A methionine on one of the target's helices lies amid the greasy patch that this 63-residue minibinder covers, with binder side chains gathered around it. The target is a bacterial oxidoreductase of the SDR family, possibly just one domain of it.

Target sequence: VDMRGTFLMTKMMLPLMMNQGGSIVNTSSFSGQAADLYRSGYNAAKGAVINFTNSIAIEYGRDSIRANAIAPGTIETPLVDKLTGTSEDDAGKTFRENQKWMTPLGRLGKPEEVAKLVVFLASDDSSFITGETIRIDGGVMAYTWPGEMLSDSEWKRSIE

Starting binder sequence: GSSDILPFPIAVPKLPKDISPEDYEKILKFIKKFIINPEGITVEDVKEYAEFLKEINERAKKK

This is the structural model for those sequences.
Amino acid sequence: VDMRGTFLMTKMMLPLMMNQGGSIVNTSSFSGQAADLYRSGYNAAKGAVINFTNSIAIEYGRDSIRANAIAPGTIETPLVDKLTGTSEDDAGKTFRENQKWMTPLGRLGKPEEVAKLVVFLASDDSSFITGETIRIDGGVMAYTWPGEMLSDSEWKRSIE
Amino acid sequence: GSSDILPFPIAVPKLPKDISPEDYEKILKFIKKFIINPEGITVEDVKEYAEFLKEINERAKKK
Repeated sequence: VDMRGTFLMTKMMLPLMMNQGGSIVNTSSFSGQAADLYRSGYNAAKGAVINFTNSIAIEYGRDSIRANAIAPGTIETPLVDKLTGTSEDDAGKTFRENQKWMTPLGRLGKPEEVAKLVVFLASDDSSFITGETIRIDGGVMAYTWPGEMLSDSEWKRSIE
Repeated sequence: GSSDILPFPIAVPKLPKDISPEDYEKILKFIKKFIINPEGITVEDVKEYAEFLKEINERAKKK
């Protein structure tokens, strides 16, 4: 979305929220909670989203505004298809097999699954949830031992 | 991992507790559209979403 769309969303919705409260859902990443390899700037930016969300939750809670972040893993979108291939080509098949190994639920997430979480966080069903970051990553970050490797050679290569 | 799913915050005013199934599905459709192609979202898309949310809240007030 362009910057005018972001500004318009804020402008149109803010008056409604200041008088009756509301919910803000920011998008972090699972990499905002634990670093993804080779993406230090991205990791830092997504970490900042989490703490910014905390600040909003603290400062505007008395205005009945809740603020939460979601931390998605990899979600099946046209962007992911463009970067990795689809389920119908060899590169896309390999990518998805790797996701099965890395992900306890064994697949990529669906846009609808993320959308349902956003609506839940926007609704009164989550009325006591604020200042939280909710992972929606199929269990990737619950792993203490990634399934694909931690051989000495891989670890040394990552530190080089 | 791709975490550019929603590159901007979603601001949602307080939703009525008894949203109809039709309204719920339409909200999901808007948010899903934002997730699938965030860089293709237009100002008109955002306006349509915001106006729909206002309509839902106005209908709830008249109940």

That methionine is Met9, and it shares its helical face with Leu8, Met12, Met13 and Leu16. The binder's second helix covers this face, while its first helix rests on another target helix, from Pro111 to Ala122. A short binder strand pairs with the target's Ser23 and Val25, and the binder's N-terminal tail runs across the neighbouring surface.

All structures here are computed, and the effect of every edit is inferred from a predicted interface rather than measured. Each step edits the baseline, meaning the best binder so far.

We begin with alanine 11 to tryptophan, in the binder's strand, where the alanine rests on target Met13. The computed result is unaltered binding. The large ring reaches target Met9, Met13 and Ile24, and its backbone pairs with Val25, but binder Phe8, Pro13 and Val46 each lose a contact. Gains and losses probably cancel, and the baseline stays.

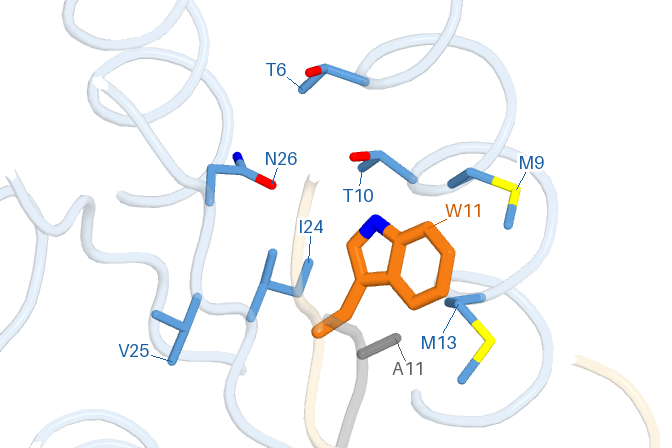
Alanine 11 to tryptophan near target Met9, Met13 and Ile24, with the old side chain gray, the new one orange and target residues blue. In every panel, a dashed line is a polar contact in that particular model; some don't hold up in repeat predictions, and the text doesn't count them.

Next comes glutamate 39 to aspartate, at a loop residue that only grazes target Val1. Here the prediction is that the variant binds about the same. The shorter acid finds no lasting partner, and there was apparently little to lose. The glutamate stays.

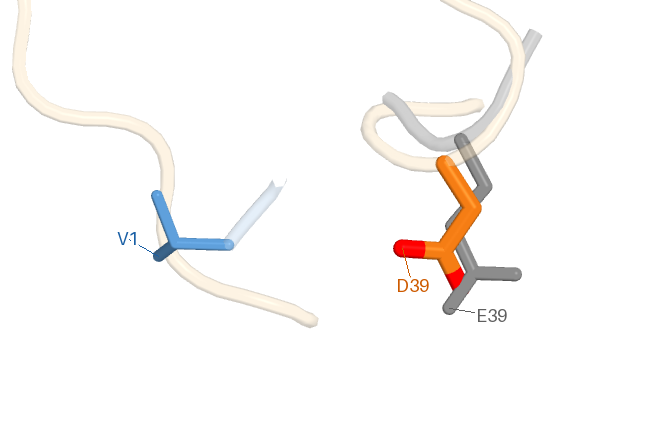
Glutamate 39 to aspartate, with target Val1.

Serine 3 to glutamate alters a tail residue that lies against target Ser29 and Tyr42 and hydrogen bonds to Tyr42 and Lys46. Predicted engagement of the target persists unchanged. The glutamate gives up those bonds and merely brushes target Leu79 and Leu83, while binder Ala11 picks up Met17. This suggests a loosely anchored tail, and the edit is dropped.

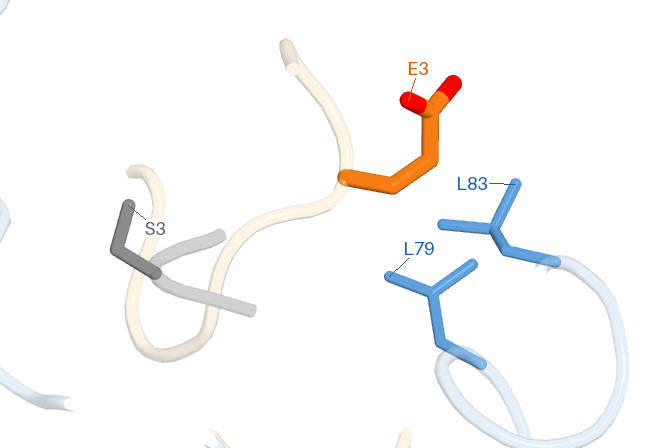
Serine 3 to glutamate, the old binder laid onto the new pose, with target Leu79 and Leu83.

Serine 3 to alanine is then paired with valine 12 to leucine. The serine has the contacts just described, and the valine pairs with the backbone of target Ser23 and leans on Ala122. This variant should, by prediction, bind as well as the baseline. Ala3 holds nothing steadily, whereas Leu12 reproduces the valine's contacts, as fits a pairing made through the backbone. Neither edit is kept.

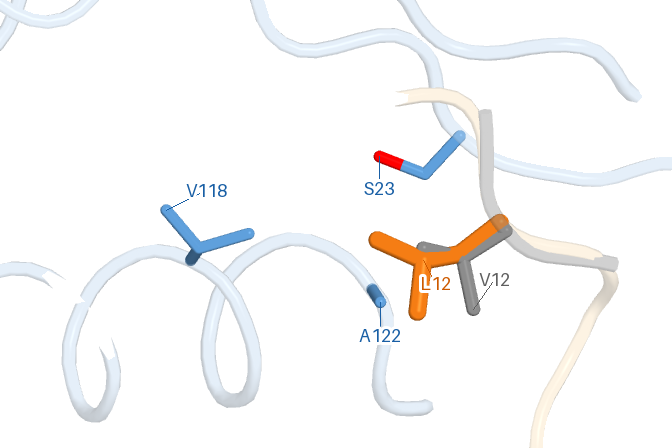
Valine 12 to leucine, with target Ser23, Val118 and Ala122.

Another step combines alanine 11 to leucine with lysine 14 to leucine. The alanine touches target Met13, and the lysine, just beyond the strand, skims Gln20, Gly21, Gly22 and Asp124. Under this variant, the modelled interaction is unaffected. Leu11 meets target Thr10 and Ile24, Leu14 meets Ser123 and Asp124, and binder Leu15 gains a backbone bond to Ala122. The leucines' mostly polar partners may offer little reward for added grease, and the baseline stands.

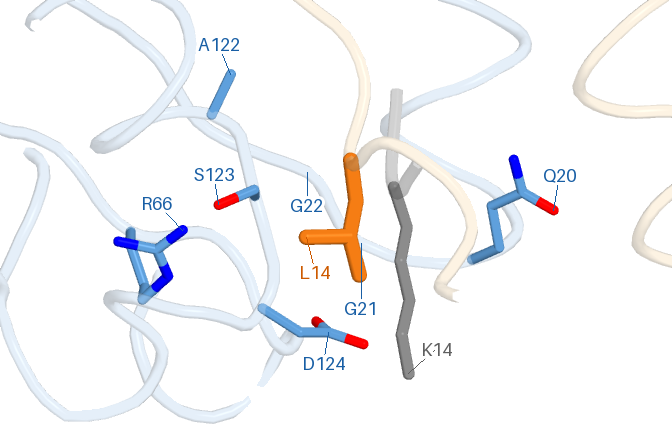
Lysine 14 to leucine, with target Gln20 to Gly22, Ser123 and Asp124.

Isoleucine 41 to valine trims a loop residue in faint contact with target Asp2. Once it is introduced, the binder is predicted to be neither tighter nor weaker. The valine has no stable contact, so the missing methyl group was probably doing little. Isoleucine remains.

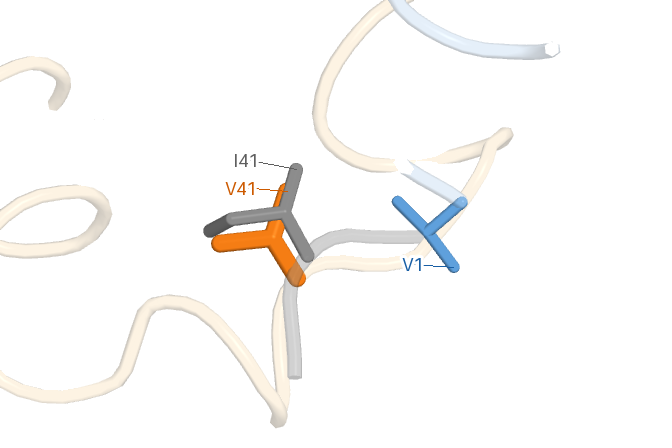
Isoleucine 41 to valine, with target Val1.

Proline 9 to leucine and lysine 14 to glutamate flank the binder's strand. The proline lightly touches target Met9 and Ile24 to Asn26, and the lysine skims Gln20 to Gly22 and Asp124. Binding computed for the pair is unchanged. The pose shifts, with Leu9 grazing target Ser23 and Ile24, and Glu14 lying on Gly22 and forming a salt bridge with Arg66. However, binder Ile10 loses its backbone pairing with Val25, which may offset the new bridge. Both edits are set aside.

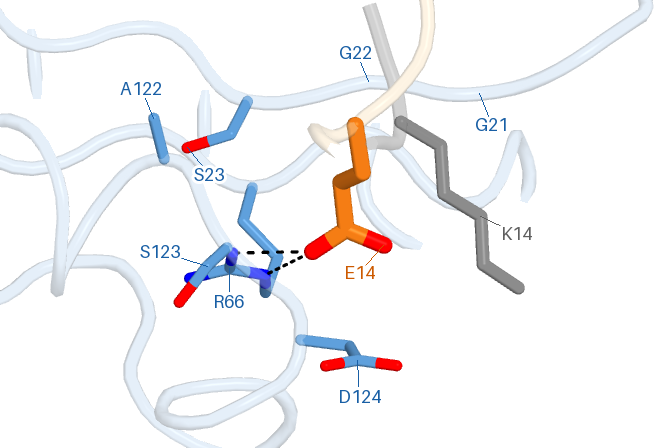
Lysine 14 to glutamate, with target Gly22, Arg66 and Asp124.

Lysine 54 to glutamate reverses a charge in the second helix, where the lysine lies against target Leu16. The upshot is about the same predicted binding. Glutamate lies against Leu16 too, suggesting that this contact uses the side chain's carbon stem, whichever charge it carries. The lysine stays.

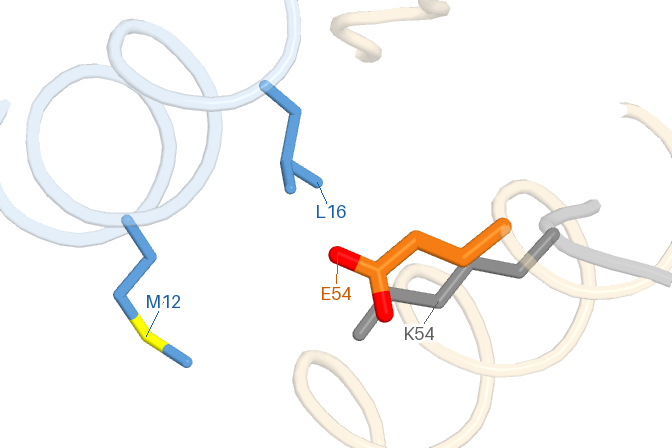
Lysine 54 to glutamate, with target Met12 and Leu16.

Proline 38 to lysine changes a residue in the loop between the binder's helices that has no regular contact with the target. Modelled engagement holds level. The lysine finds no partner either and presumably stays in solvent, so it is not adopted.

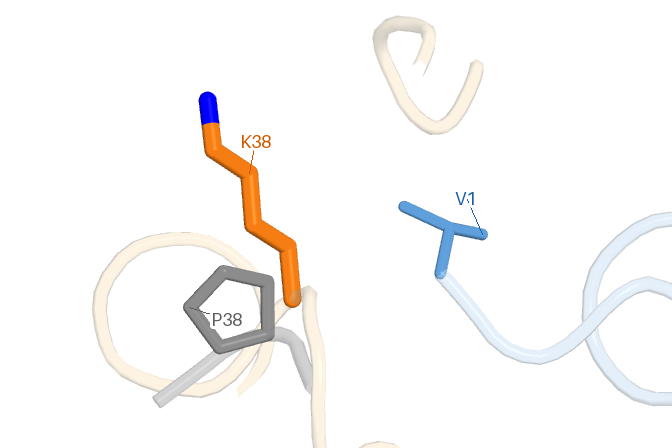
Proline 38 to lysine, with target Val1.

Valine 46 to tyrosine enlarges a second-helix residue that sits on target Gly5, Leu8 and Met9. The variant is expected to bind as well as the baseline. Yet the tyrosine makes no steady contact, and binder Phe8 loses target Thr6. The ring may be too large to settle here, though the contacts do not explain why this costs nothing. Valine is retained.

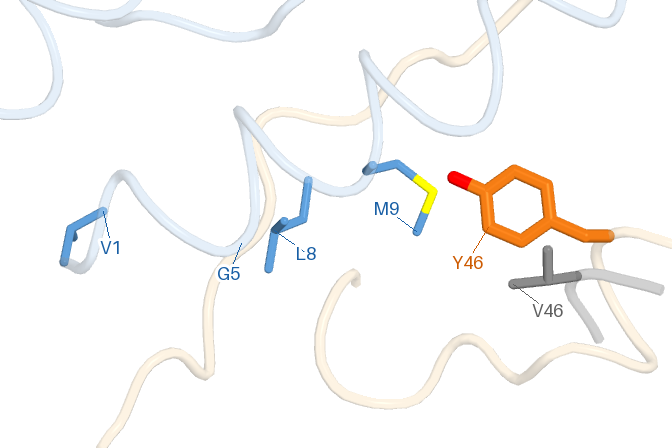
Valine 46 to tyrosine, with target Val1, Gly5, Leu8 and Met9.

One turn along, alanine 50 to methionine replaces a small residue resting on target Met12. With this edit, the predicted interaction is unaffected. The methionine moves over to target Met13 and the pose shifts, so binder Pro9 gains a contact while Phe8, Pro13 and Val46 each lose one. Extra bulk seems only to redistribute the packing, and alanine stays.

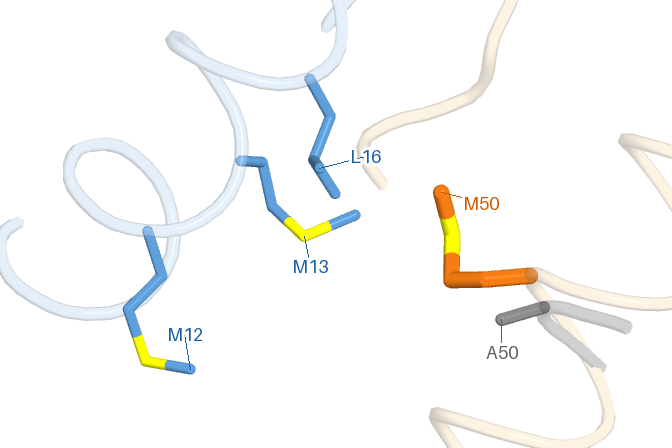
Alanine 50 to methionine, with target Met12, Met13 and Leu16.

Proline 13 to leucine edits the end of the strand, where the proline contacts target Met13 and Leu16. With leucine in place, the modelled binder grows neither tighter nor weaker. Leucine keeps both partners and adds Met17, but the pose moves, and binder Val46 and Tyr49 lose target Leu8 and Met9 respectively. This looks like another even trade, and the baseline holds.

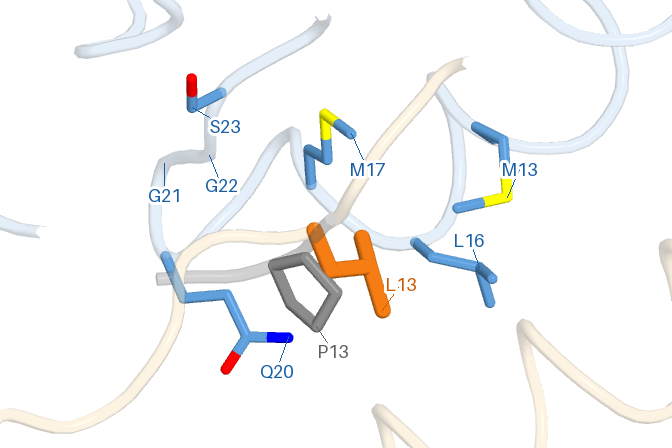
Proline 13 to leucine, with target Met13, Leu16 and Met17.

Aspartate 4 to glycine removes a tail side chain that just brushes target Tyr42. The computed outcome is tighter binding. Glycine has no steady contact of its own. Binder Ser3 loses its backbone bond to Tyr42, and target Met12 is now touched by binder Val46 instead of Ala50. These changes do not explain the gain, although shedding a charge or freeing the backbone might help the tail settle. This design becomes the baseline.

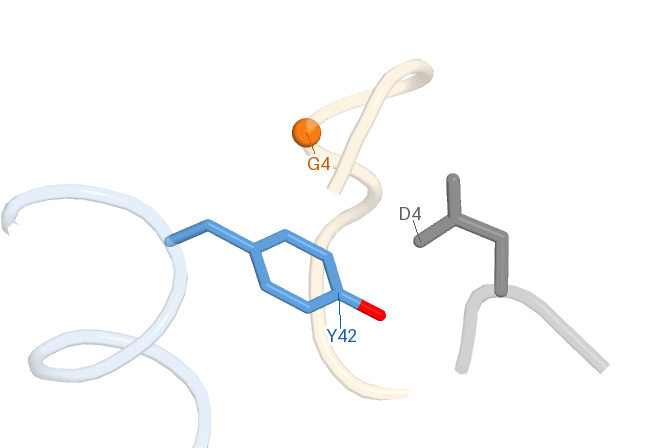
Aspartate 4 to glycine, the old binder laid onto the new pose, with target Tyr42.

Valine 12 to threonine arrives together with valine 46 to isoleucine. Val12 pairs with target Ser23 and touches Ala122, while Val46 now rests on Leu8 and Met12. In the prediction, this variant binds the target better. Thr12 keeps the valine's contacts, Ile46 sits on target Leu8 and Met9, and binder Ile27 gains Val119. Isoleucine may fit this greasy face where tyrosine did not, and threonine preserves a branched shape that suits strands. Neither can be credited alone, and both are carried forward.

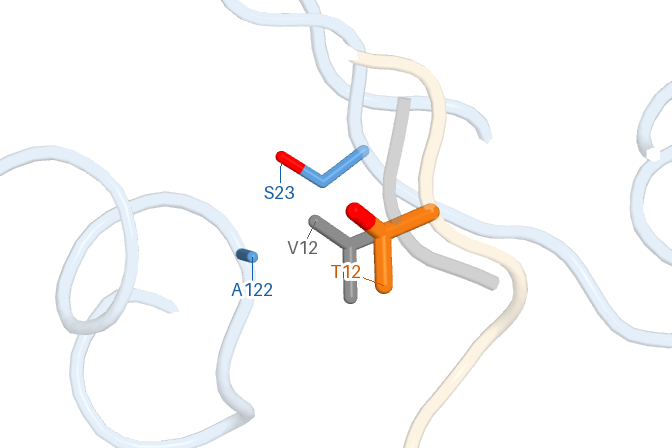
Valine 12 to threonine, with target Ser23 and Ala122.

Leucine 28 to glutamate puts a charge in the first helix, where the leucine contacts target Ala115 and Lys116. Predicted engagement stays as it was. Glutamate lies against Lys116 and Val119 without forming a salt bridge, and binder Leu15 gains target Ser123. The position probably sits near enough to solvent to accept either residue. Leucine remains.

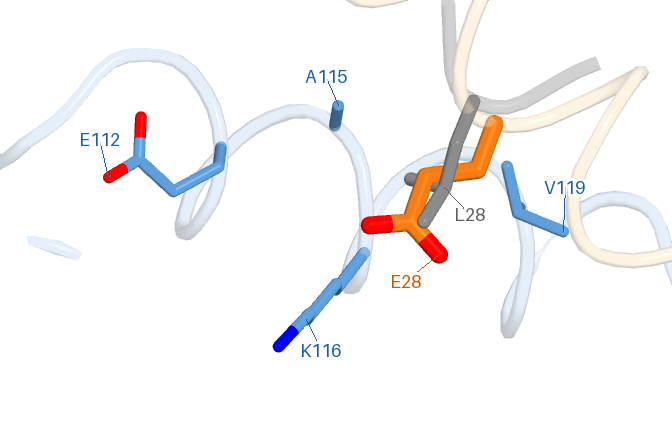
Leucine 28 to glutamate, with target Ala115, Lys116 and Val119.

Lysine 47 to phenylalanine changes a second-helix residue lying on target Met12. The modelled variant should match the baseline in binding. The ring also lies on Met12 and binder Phe8 gains target Asp2, but binder Lys32 loses a salt bridge with Glu112. The lysine's carbon stem may already supply the useful packing, and it stays.

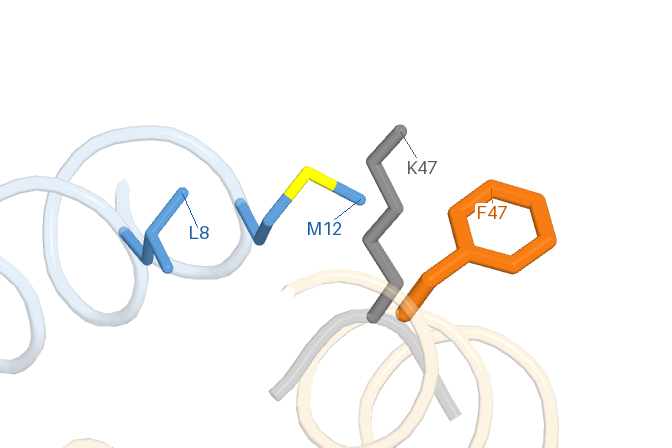
Lysine 47 to phenylalanine, with target Leu8 and Met12.

Proline 38 to isoleucine returns to the loop residue that lacks a steady partner. Under this variant, interaction with the target is predicted to be favoured. Isoleucine packs against target Leu79, and the tail gains new anchors: binder Ser3 rests on Pro72 and pairs with the backbone of Ile75, while Gly4 hydrogen bonds to Thr77. Since lysine achieved nothing here, the benefit likely needs a hydrophobic side chain rather than simply the removal of proline. The edit joins the baseline.

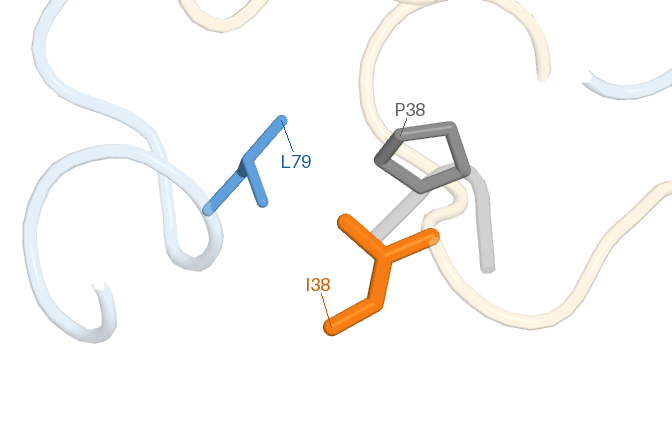
Proline 38 to isoleucine, with target Leu79.

Phenylalanine 8 to leucine is combined with isoleucine 31 to valine. The phenylalanine, just before the strand, touches target Thr6, and the isoleucine, in the first helix, covers Ala115, Val118 and Val119. Once both are introduced, the design becomes a tighter binder in the prediction. Leu8 moves onto target Gly5 and Met9, and Val31 keeps the isoleucine's partners. Smaller side chains may let the surfaces nest more closely, but the contribution of each is unresolved. Both are kept.

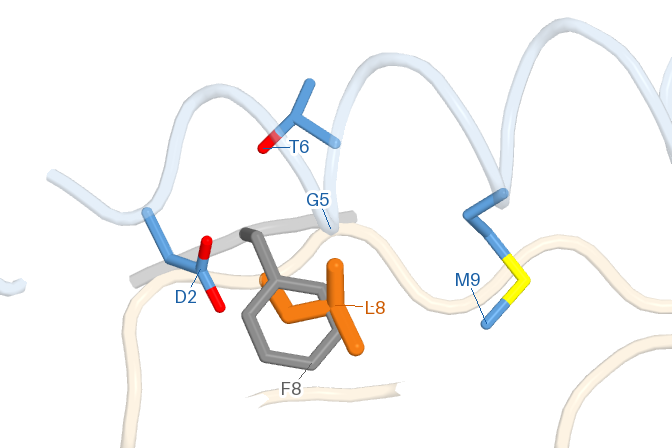
Phenylalanine 8 to leucine, with target Asp2, Gly5, Thr6 and Met9.

That design is the best overall, carrying Gly4, Leu8, Thr12, Val31, Ile38 and Ile46. Its interface is confidently modelled, and its predicted binding is far better than the starting design's.

Final binder sequence: GSSGILPLPIATPKLPKDISPEDYEKILKFVKKFIINIEGITVEDIKEYAEFLKEINERAKKK

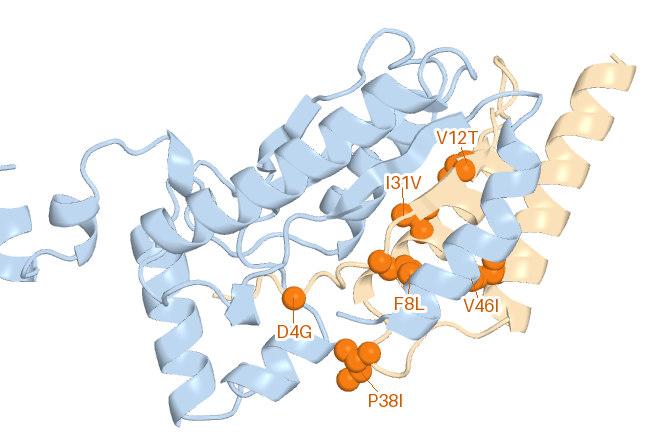
The whole final complex, with the target pale blue, the binder pale orange and the side chains that differ from the start as orange spheres.

For this target, the predictions favour a hydrophobic grip on both helices, with strand pairing in between. The face around target Met9 suits medium aliphatic side chains, such as binder Leu8, Val43 and Ile46, alongside small Ala11 and Ala50. The target helix bearing Ala115, Val118 and Val119 takes the branched side chains of binder Ile27, Val31 and Ile35, with Lys32 bridging to target Glu112 at its edge. Binder positions 10 and 12 should keep their backbones paired with target Val25 and Ser23. The models also favour a hydrophobic residue at 38 to reach target Leu79, and glycine at 4 in a tail that runs along target Pro72 to Thr77.

The predictions give no reason to add bulk at binder positions 11, 13, 46 or 50, where large side chains cost contacts elsewhere, or to add or reverse charges at 3, 28, 38 or 54. Above all, avoid judging an edit by its new contacts alone, since those often come at the expense of existing ones.